The target was the putative Se/S carrier protein-like domain-containing protein from Slackia heliotrinireducens.

Target sequence: MKLFKRSEGTKETLFVTFDTTTDALSFKAHAQSLGLEGKLGMIPRSLSADCGMAWEEPDRNEERLVEAIRSEGEGCHGPHRI

Starting antibody Fv, with heavy (HC) and light (LC) chains each numbered sequentially: VH: QVQLQESGPGLVAPSQSLSITCTVSGFSLTSRRVNWVRQPPGKGLEWLGMIDKGGSTTYNSALKSRLSISKDNSKSQVFLKMNSLHTDDTARYYCARIVAGAFLYWGQGTTLTVSS VL: DIVLTQSPASLSASVGETVTITCRASGNLNGLVAWYQQKQGKSPQLLVYSASYLLDGVPSRFSGSGSGTQYSLKINSLQPEDFGSYYCQHYKNLRTTFGGGTKLEIK

Co-folded model of the target and the binder:
Amino acid sequence: MKLFKRSEGTKETLFVTFDTTTDALSFKAHAQSLGLEGKLGMIPRSLSADCGMAWEEPDRNEERLVEAIRSEGEGCHGPHRI
Amino acid sequence: QVQLQESGPGLVAPSQSLSITCTVSGFSLTSRRVNWVRQPPGKGLEWLGMIDKGGSTTYNSALKSRLSISKDNSKSQVFLKMNSLHTDDTARYYCARIVAGAFLYWGQGTTLTVSS
Amino acid sequence: DIVLTQSPASLSASVGETVTITCRASGNLNGLVAWYQQKQGKSPQLLVYSASYLLDGVPSRFSGSGSGTQYSLKINSLQPEDFGSYYCQHYKNLRTTFGGGTKLEIK
């Protein structure tokens, strides 16, 4: 059973950040092959990263997103909640 | 099956140079970065630097003038060199690999003692 | 350069107690904080990555939390095997910074 409700008035979105644009594109292909629903977009201002792209994923896919990050390994980081 | 293993001289005199080798298996140096971390006896962890898959390096700014990291992709070896050793450089030296912003894989480390 | 300050530097606690170790940063870490346990004579072992994600096989009595410039590692119901040193770490732009460490001693 789920212990917590959706964030109280905060976004229910997870983000992944990247070292390079190539890492972001590689992650996109990997995430899509795993059936994740997210997309690459402009990095949210609150994350303040040098790479201008972030992957945005619905919170409901957290477990699969974590595995995707782990399996890509080196150049992708997160998940982040904002 | 990802493994990293350090080997080095063990004991070196002050003002001499250090050369430590990290031998890796279970991944290719053409596709992964390797980092160096040291730990003086009884003290904390200090990141030394990193070599990227293409051979570019990034160093701890406080130590940059004395450090050189290089590699031989075909031998699966990464090399740490440090010049002008001081007794304060006595430490266990690790090579390690980042996954998701964290060091998941560590070697067992090799101890360097700098003593006259 | 980001500076990580861990507190306390050392901590004594009894088996069964709950302890919290903190890591404060000189700048926003955006949740990219990892925690390590190191037993004497051994390599560091990853416990938590991205602030709150437990590595598979790490006991559920460990938990990480925090945001911005302040992060914590909590150990519920402390066990004898939890004795050792703990480090926080941050990674950004191909650079790594470690906290100064916390020695956890069992009373």
């Amino acid at each position: 059973m789920k212990l917590f409700k959706r964030s109280e008035g905060t976004k229910e979105t997870l983000f992944v950040t990247f070292d390079t644009t190539t890492d972001a594109l590689s992650f996109k292909a990997h995430a899509q092959s795993l059936g994740l629903e997210g997309k690459l977009g402009m990095i949210p201002r609150s994350l303040s990263a040098d790479c201008g792209m972030a992957w945005e994923e619905p919170d409901r896919n957290e477990e699969r997103l974590v595995e995707a990050i782990r399996s890509e390994g080196e150049g992708c980081h997160g998940p982040h909640r904002i | 099956q990802v493994q990293l293993q350090e080997s080095g001289p063990g004991l070196v005199a002050p003002s001499q140079s250090l050369s430590i080798t990290c031998t890796v298996s279970g991944f290719s140096l053409t596709s992964r970065r390797v980092n160096w971390v040291r730990q003086p006896p009884g003290k904390g962890l200090e990141w030394l630097g990193m070599i990227d898959k293409g051979g570019s390096t990034t160093y701890n700014s406080a130590l940059k003038s004395r450090l050189s990291i290089s590699k031989d992709n075909s031998k699966s070896q990464v090399f740490l060199k440090m010049n002008s050793l001081h007794t304060d450089d006595t430490a266990r030296y690790y090579c390690a690999r980042i996954v998701a912003g964290a060091f998941l894989y560590w070697g067992q480390g090799t101890t360097l003692t700098v003593s006259s | 350069d980001i500076v990580l300050t861990q507190s306390p530097a050392s901590l004594s606690a009894s088996v069964g107690e709950t302890v919290t170790i903190t890591c404060r940063a000189s700048g926003n870490l955006n949740g990219l904080v990892a925690w390590y346990q190191q037993k004497q004579g051994k390599s560091p072992q990853l416990l938590v990555y991205s602030a709150s994600y437990l590595l598979d096989g790490v006991p559920s009595r460990f938990s990480g939390s925090g945001s911005g410039t302040q992060y914590s590692l909590k150990i519920n119901s402390l066990q004898p095997e939890d004795f050792g040193s703990y480090y926080c770490q941050h990674y950004k732009n191909l650079r790594t910074t470690f906290g100064g460490g916390t020695k956890l001693e069992i009373k």

All structures and binding effects below were computed, and are presumably reasonable estimates rather than measurements.

Trial 1 combined HC R33F/V99I with LC D56N/N93W. HC R33 had formed salt bridges with target D19 and E74, HC V99 and LC D56 had met target R70 by packing and charge respectively, and LC N93 had hydrogen-bonded to target D50. The predicted binding call was a loss. The variant could not be placed reliably, plausibly because charge pairs had been removed from both chains.

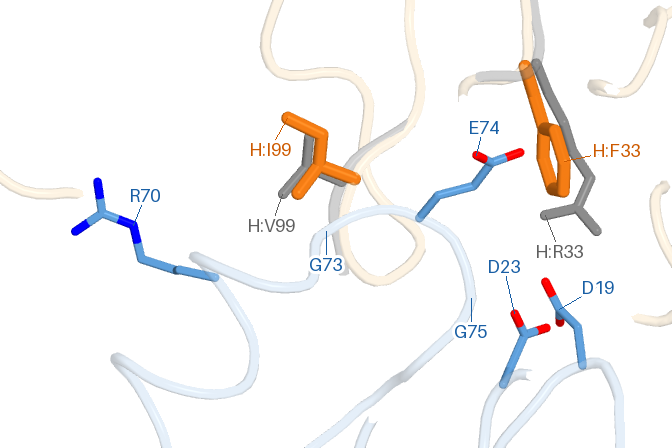
HC R33F/V99I laid onto the parent's pose near target D19, R70 and E74, with old side chains gray, new ones orange and target residues blue. Throughout, dashed lines are the polar contacts of just the one model drawn; the description keeps to bonds found in a majority of the models.

Trial 2 made the swap LC L55E, where leucine had no stable target contact. This raised the predicted affinity, and the variant became the parent. The glutamate formed a salt bridge with target R70, probably turning an unused position into a partner for that positive charge.

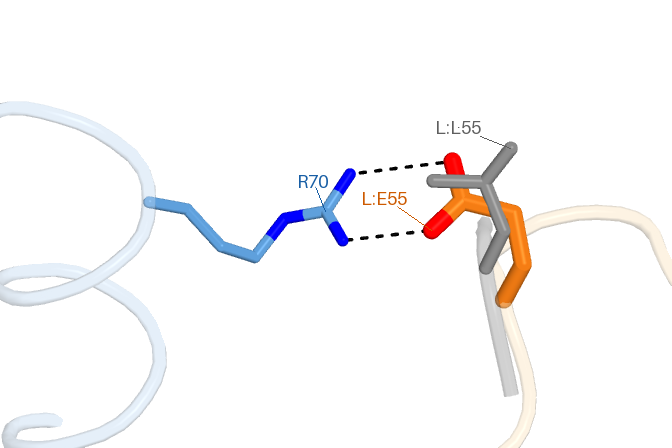
LC L55E with target R70.

Trial 3 tested LC L32F/Y53W/Y91R/K92E. LC L32 had packed against target H77 and H80, and LC Y53 against target E62, V66 and P79. LC Y53, Y91 and K92 had hydrogen-bonded to target E62, D19 and S48, respectively. Predicted binding was judged about equivalent, and the parent stayed. The new aromatics kept the packing, with tryptophan bonding to the target P79 backbone instead of E62. LC R91 paired with target D19 while HC R33 lost that salt bridge, so gains and losses may have cancelled.

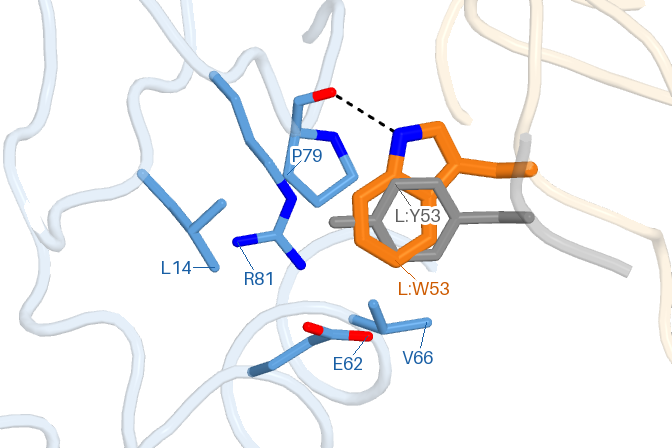
LC Y53W with target E62, V66 and P79.

Trial 4 introduced LC N93T, replacing an asparagine that rested against target D50. The modelled effect was to reduce binding. No dependable pose emerged; the shorter, branched threonine may have suited this acidic loop less well than an amide.

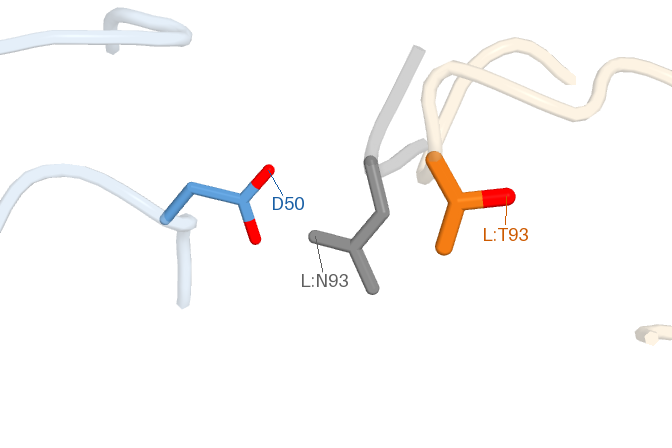
LC N93T with target D50.

Trial 5 paired HC I98T with LC T96G. HC I98 had only grazed target G73 and E74, and LC T96 had no persistent contact. The computed call was a gain, and both swaps were carried forward. Neither added a contact, while LC Y91 let go of target D19 and LC N93 stopped packing on target D50. The contacts did not explain the gain.

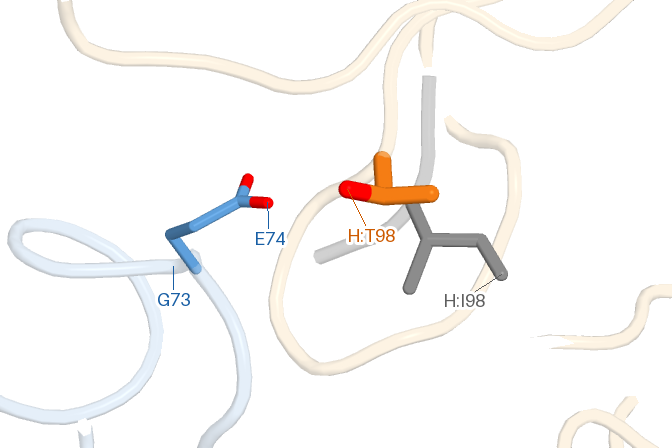
HC I98T with target G73 and E74.

Trial 6 made HC S31G/T98M, at residues that lightly brushed target E74 and, for HC T98, target G73. The pair lowered the predicted affinity. Both contacts stayed marginal, HC V99 gained packing on target G73, and LC Y91 lost packing on target H77. These shifts offered no clear cause.

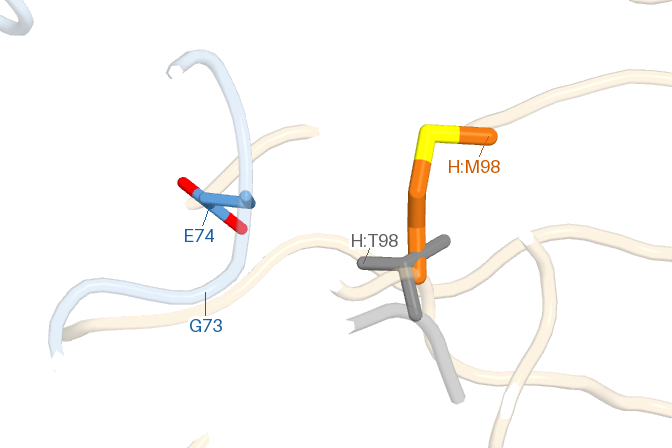
HC T98M with target G73 and E74.

Trial 7 combined HC T98I with LC E55A/K92L/L94Q. LC E55 had paired with target R70 and LC L94 had packed against target D19, while HC T98 and LC K92 made only glancing contacts. Against the parent, predicted binding was judged far worse. The pose was uncertain. Removing the salt bridge introduced in trial 2 probably contributed, though no swap was isolated.

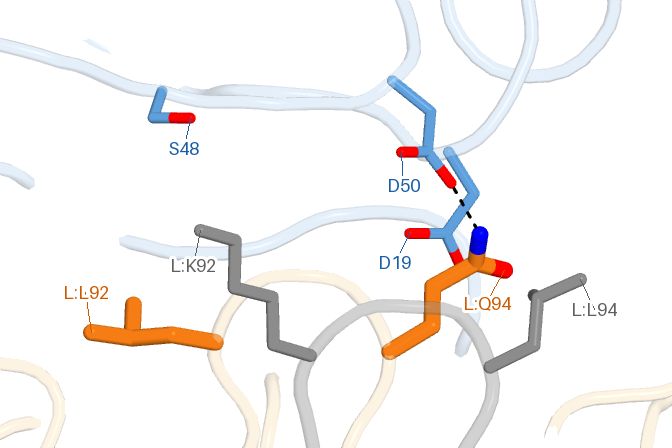
LC L94Q/K92L with target D19, S48 and D50.

Trial 8 combined HC S31I with LC L32I/S50Q/L94R. HC S31 had skimmed target E74, LC L32 and L94 had packed against target H77 and D19 respectively, and LC S50 had hydrogen-bonded to the target G78 backbone. The modelled effect was to improve binding greatly, and all four swaps entered the parent. LC Q50 kept the bond and added packing on target G78 and P79, while LC I32 reached both target H77 and H80. HC I31 and LC R94 made little contact. Elsewhere, HC A100 packed against target R70, LC K92 packed against target H77, and the LC N93 backbone bonded to target D19. Fuller coverage of the target's H77–H80 loop was a plausible cause.

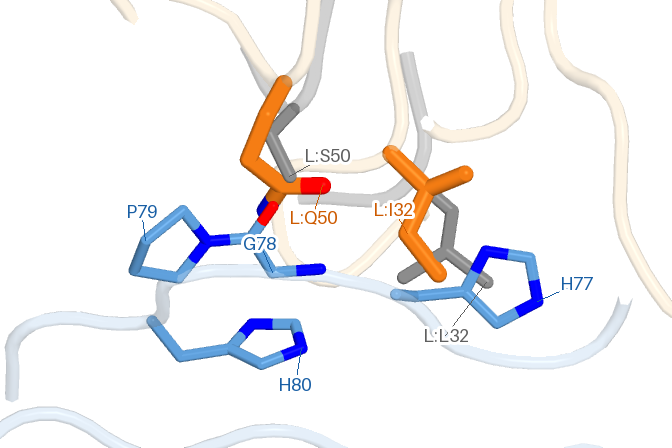
LC S50Q/L32I with target H77, G78, P79 and H80.

Trial 9 tested LC Q50S/K92D, whose original residues lay against target G78 and P79, and target H77, respectively. The predicted call was a large loss. Serine bonded to the backbone of target G78 and P79 but no longer packed on the proline, and aspartate sat close to target D19. Reduced packing and repulsion between like charges may both have mattered.

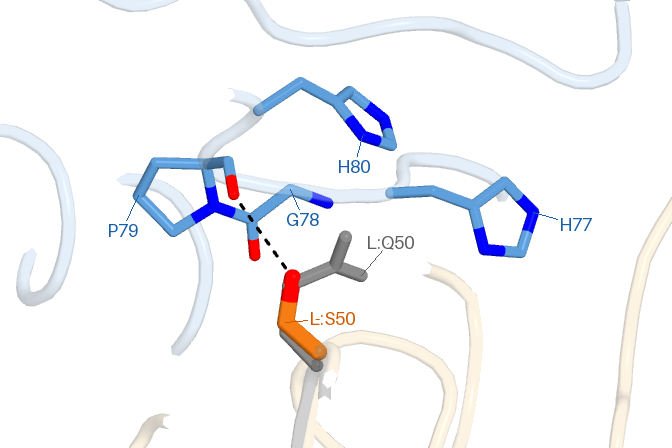
LC Q50S with target H77, G78, P79 and H80.

Trial 10 made LC I32L/Q50S/K92F/N93S. LC I32, Q50 and K92 had covered the target's H77–H80 loop, and LC N93 had bonded to target D19 and D50. The set sharply lowered the predicted affinity. Leucine kept its histidine contacts, but LC S50 retained only the bond to target G78, LC F92 shifted to target A49, and LC S93 bonded only to target D50. Thinner contact with the loop and with target D19 was a likely cause.

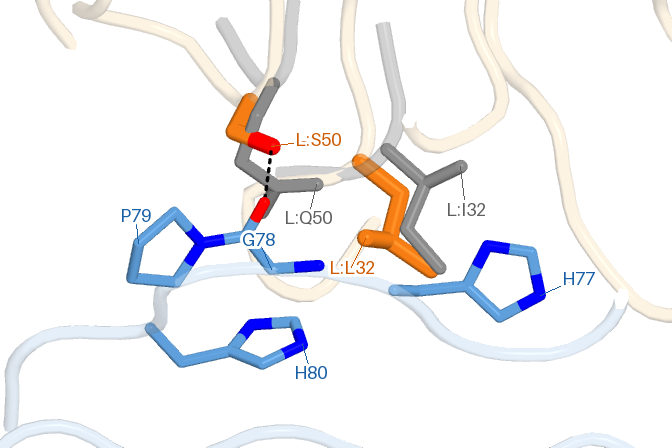
LC Q50S/I32L with target H77, G78, P79 and H80.

Trial 11 introduced LC Q50R/Y91T/N93Q/R94K. LC Q50 had engaged target G78 and P79, LC N93 had bonded to target D19 and D50, and LC Y91 and R94 had grazed target H77 and D19, respectively. Computed binding was judged far worse. Arginine bonded to target H80 and the P79 backbone instead of G78, and LC K94 packed against target D19. LC Q93 lost the asparagine's hydrogen bonds, suggesting that side-chain length mattered there, although the other swaps confounded this.

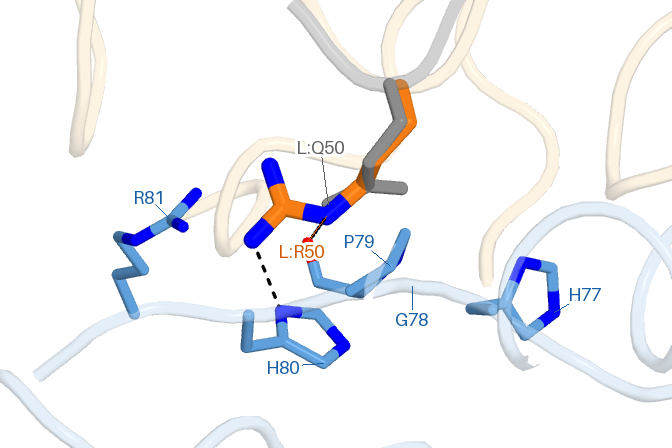
LC Q50R with target G78, P79 and H80.

Trial 12 paired HC R32K with LC Y53D. HC R32 had bonded to the target S71 backbone, and LC Y53 had bonded to target E62 while packing against E62, V66 and P79. The predicted effect was to reduce binding greatly. No reliable pose was found. Aspartate removed the ring and could have repelled target E62, while lysine may not have reproduced the arginine's bond.

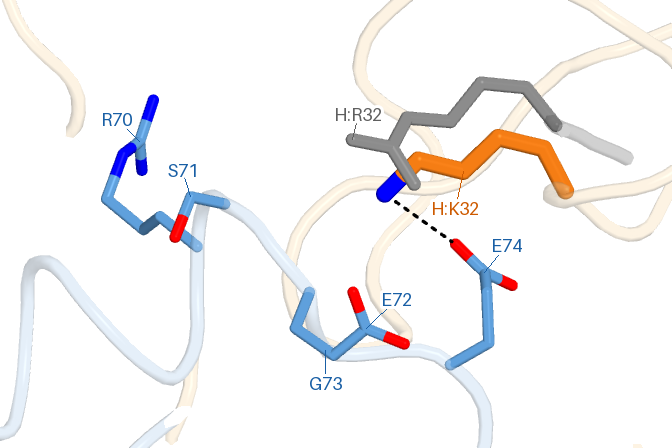
HC R32K with target R70, S71 and E72.

Trial 13 made the swap HC L104T, at a leucine that only brushed target R70. The computed call was a large loss. Threonine's contact was equally slight, but LC Y49 traded its hydrogen bond to target R70 for packing, and LC Q50 and K92 lost packing on target P79 and H77, respectively. Some packing appeared elsewhere. The leucine may have acted indirectly, supporting the arrangement of the binding loops.

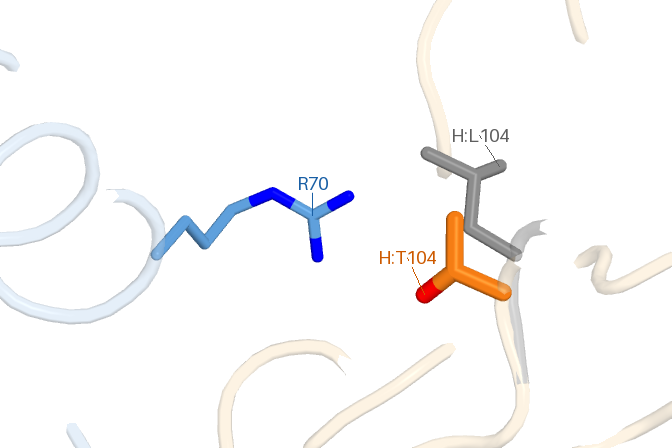
HC L104T with target R70.

Trial 14 combined HC I31S with LC Q50S/E55A/K92L. HC I31 had skimmed target E74, LC Q50 and K92 had engaged the target's H77–P79 stretch, and LC E55 had paired with target R70. These swaps markedly lowered the predicted affinity. Packing on target P79 and H77 was lost at the swapped sites, and LC A55 made no lasting contact. LC D56 took over the salt bridge, but HC A100 and LC Y49 lost interactions with target R70, so the compensation appeared incomplete.

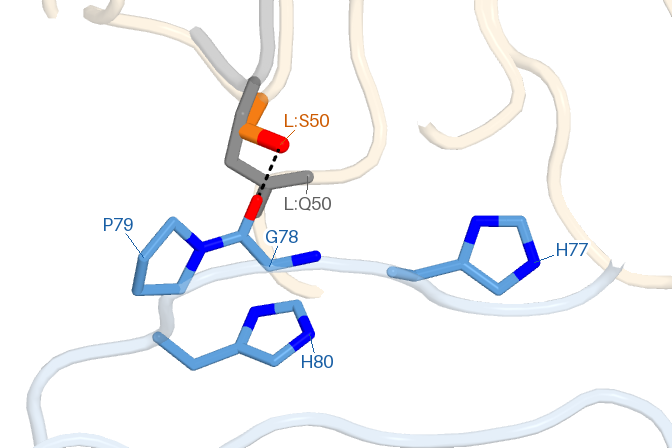
LC Q50S with target H77, G78, P79 and H80.

Trial 15 tested LC Y49R/Y53N/K92V/N93T. LC Y49 had bonded to target R70, LC Y53 had covered target E62, V66 and P79, LC K92 had rested on target H77, and LC N93 had bonded to target D19 and D50. Modelled binding was judged far worse. The complex could not be positioned with confidence. Likely contributors were a positive charge facing target R70, the missing ring at LC 53, and the threonine already disfavored in trial 4.

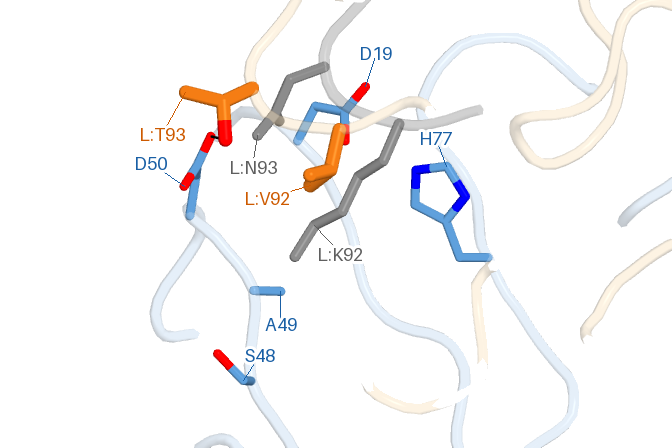
LC K92V/N93T with target D19, D50 and H77.

Trial 16 paired HC G101D with LC Y53F. HC G101 had no stable contact, whereas LC Y53 both packed against and hydrogen-bonded to target E62. The predicted effect was a steep reduction in binding. Phenylalanine packed against target L14, E62, P79 and R81 but could not form the bond. HC D101 bonded to target H77, while LC I32 lost that histidine and contacts with target R70 thinned. Since tryptophan had been tolerated without the E62 bond in trial 3, disturbance by the aspartate may also have mattered.

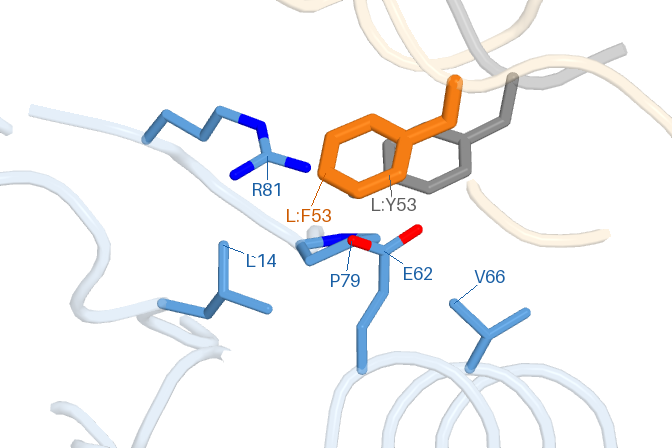
LC Y53F with target L14, E62, V66, P79 and R81.

Trial 17 introduced LC Q50L, replacing the glutamine that bonded to the target G78 backbone and packed against G78 and P79. The predicted call was a large loss. Leucine kept only the packing on target G78, and several neighboring contacts loosened. Together with the serine and arginine variants, this suggested that the site favored a residue able both to bond to target G78 and to cover P79.

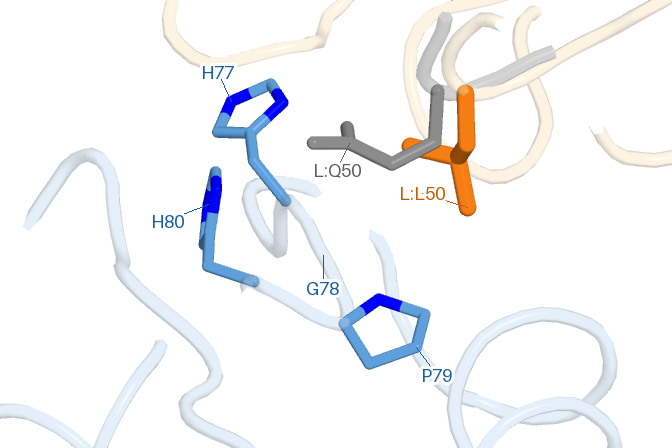
LC Q50L with target H77, G78, P79 and H80.

The best design overall came from trial 8 and carried HC S31I/I98T and LC L32I/S50Q/L55E/L94R/T96G. It was predicted to bind far better than the start, with a confidently modelled interface.

Final sequence: VH: QVQLQESGPGLVAPSQSLSITCTVSGFSLTIRRVNWVRQPPGKGLEWLGMIDKGGSTTYNSALKSRLSISKDNSKSQVFLKMNSLHTDDTARYYCARTVAGAFLYWGQGTTLTVSS VL: DIVLTQSPASLSASVGETVTITCRASGNLNGIVAWYQQKQGKSPQLLVYQASYLEDGVPSRFSGSGSGTQYSLKINSLQPEDFGSYYCQHYKNRRGTFGGGTKLEIK

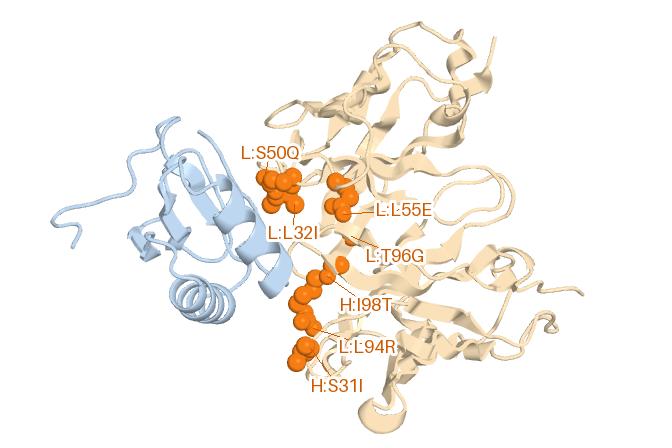
The final complex, with the target pale blue, the binder pale orange and side chains differing from the start as orange spheres.

The predictions favored close coverage of the target's H77–H80 loop, with glutamine at LC 50, a hydrophobic residue such as isoleucine at LC 32, and lysine at LC 92. Target R70 was best met by glutamate at LC 55, alongside LC Y49 and packing from HC V99 and A100. The target's E62, V66 and P79 patch suited an aromatic at LC 53, with tyrosine retained. Asparagine was preferred at LC 93, facing target D19 and D50, and the arginines at HC 32 and 33 held target S71 and E74.

The models disfavored LC Q50L, LC N93T and HC L104T individually, the last despite little direct contact. On evidence from combined swaps only, they also argued against losing the ring at LC 53, adding a side chain at HC 101, or placing like charges beside target D19, E62 or R70.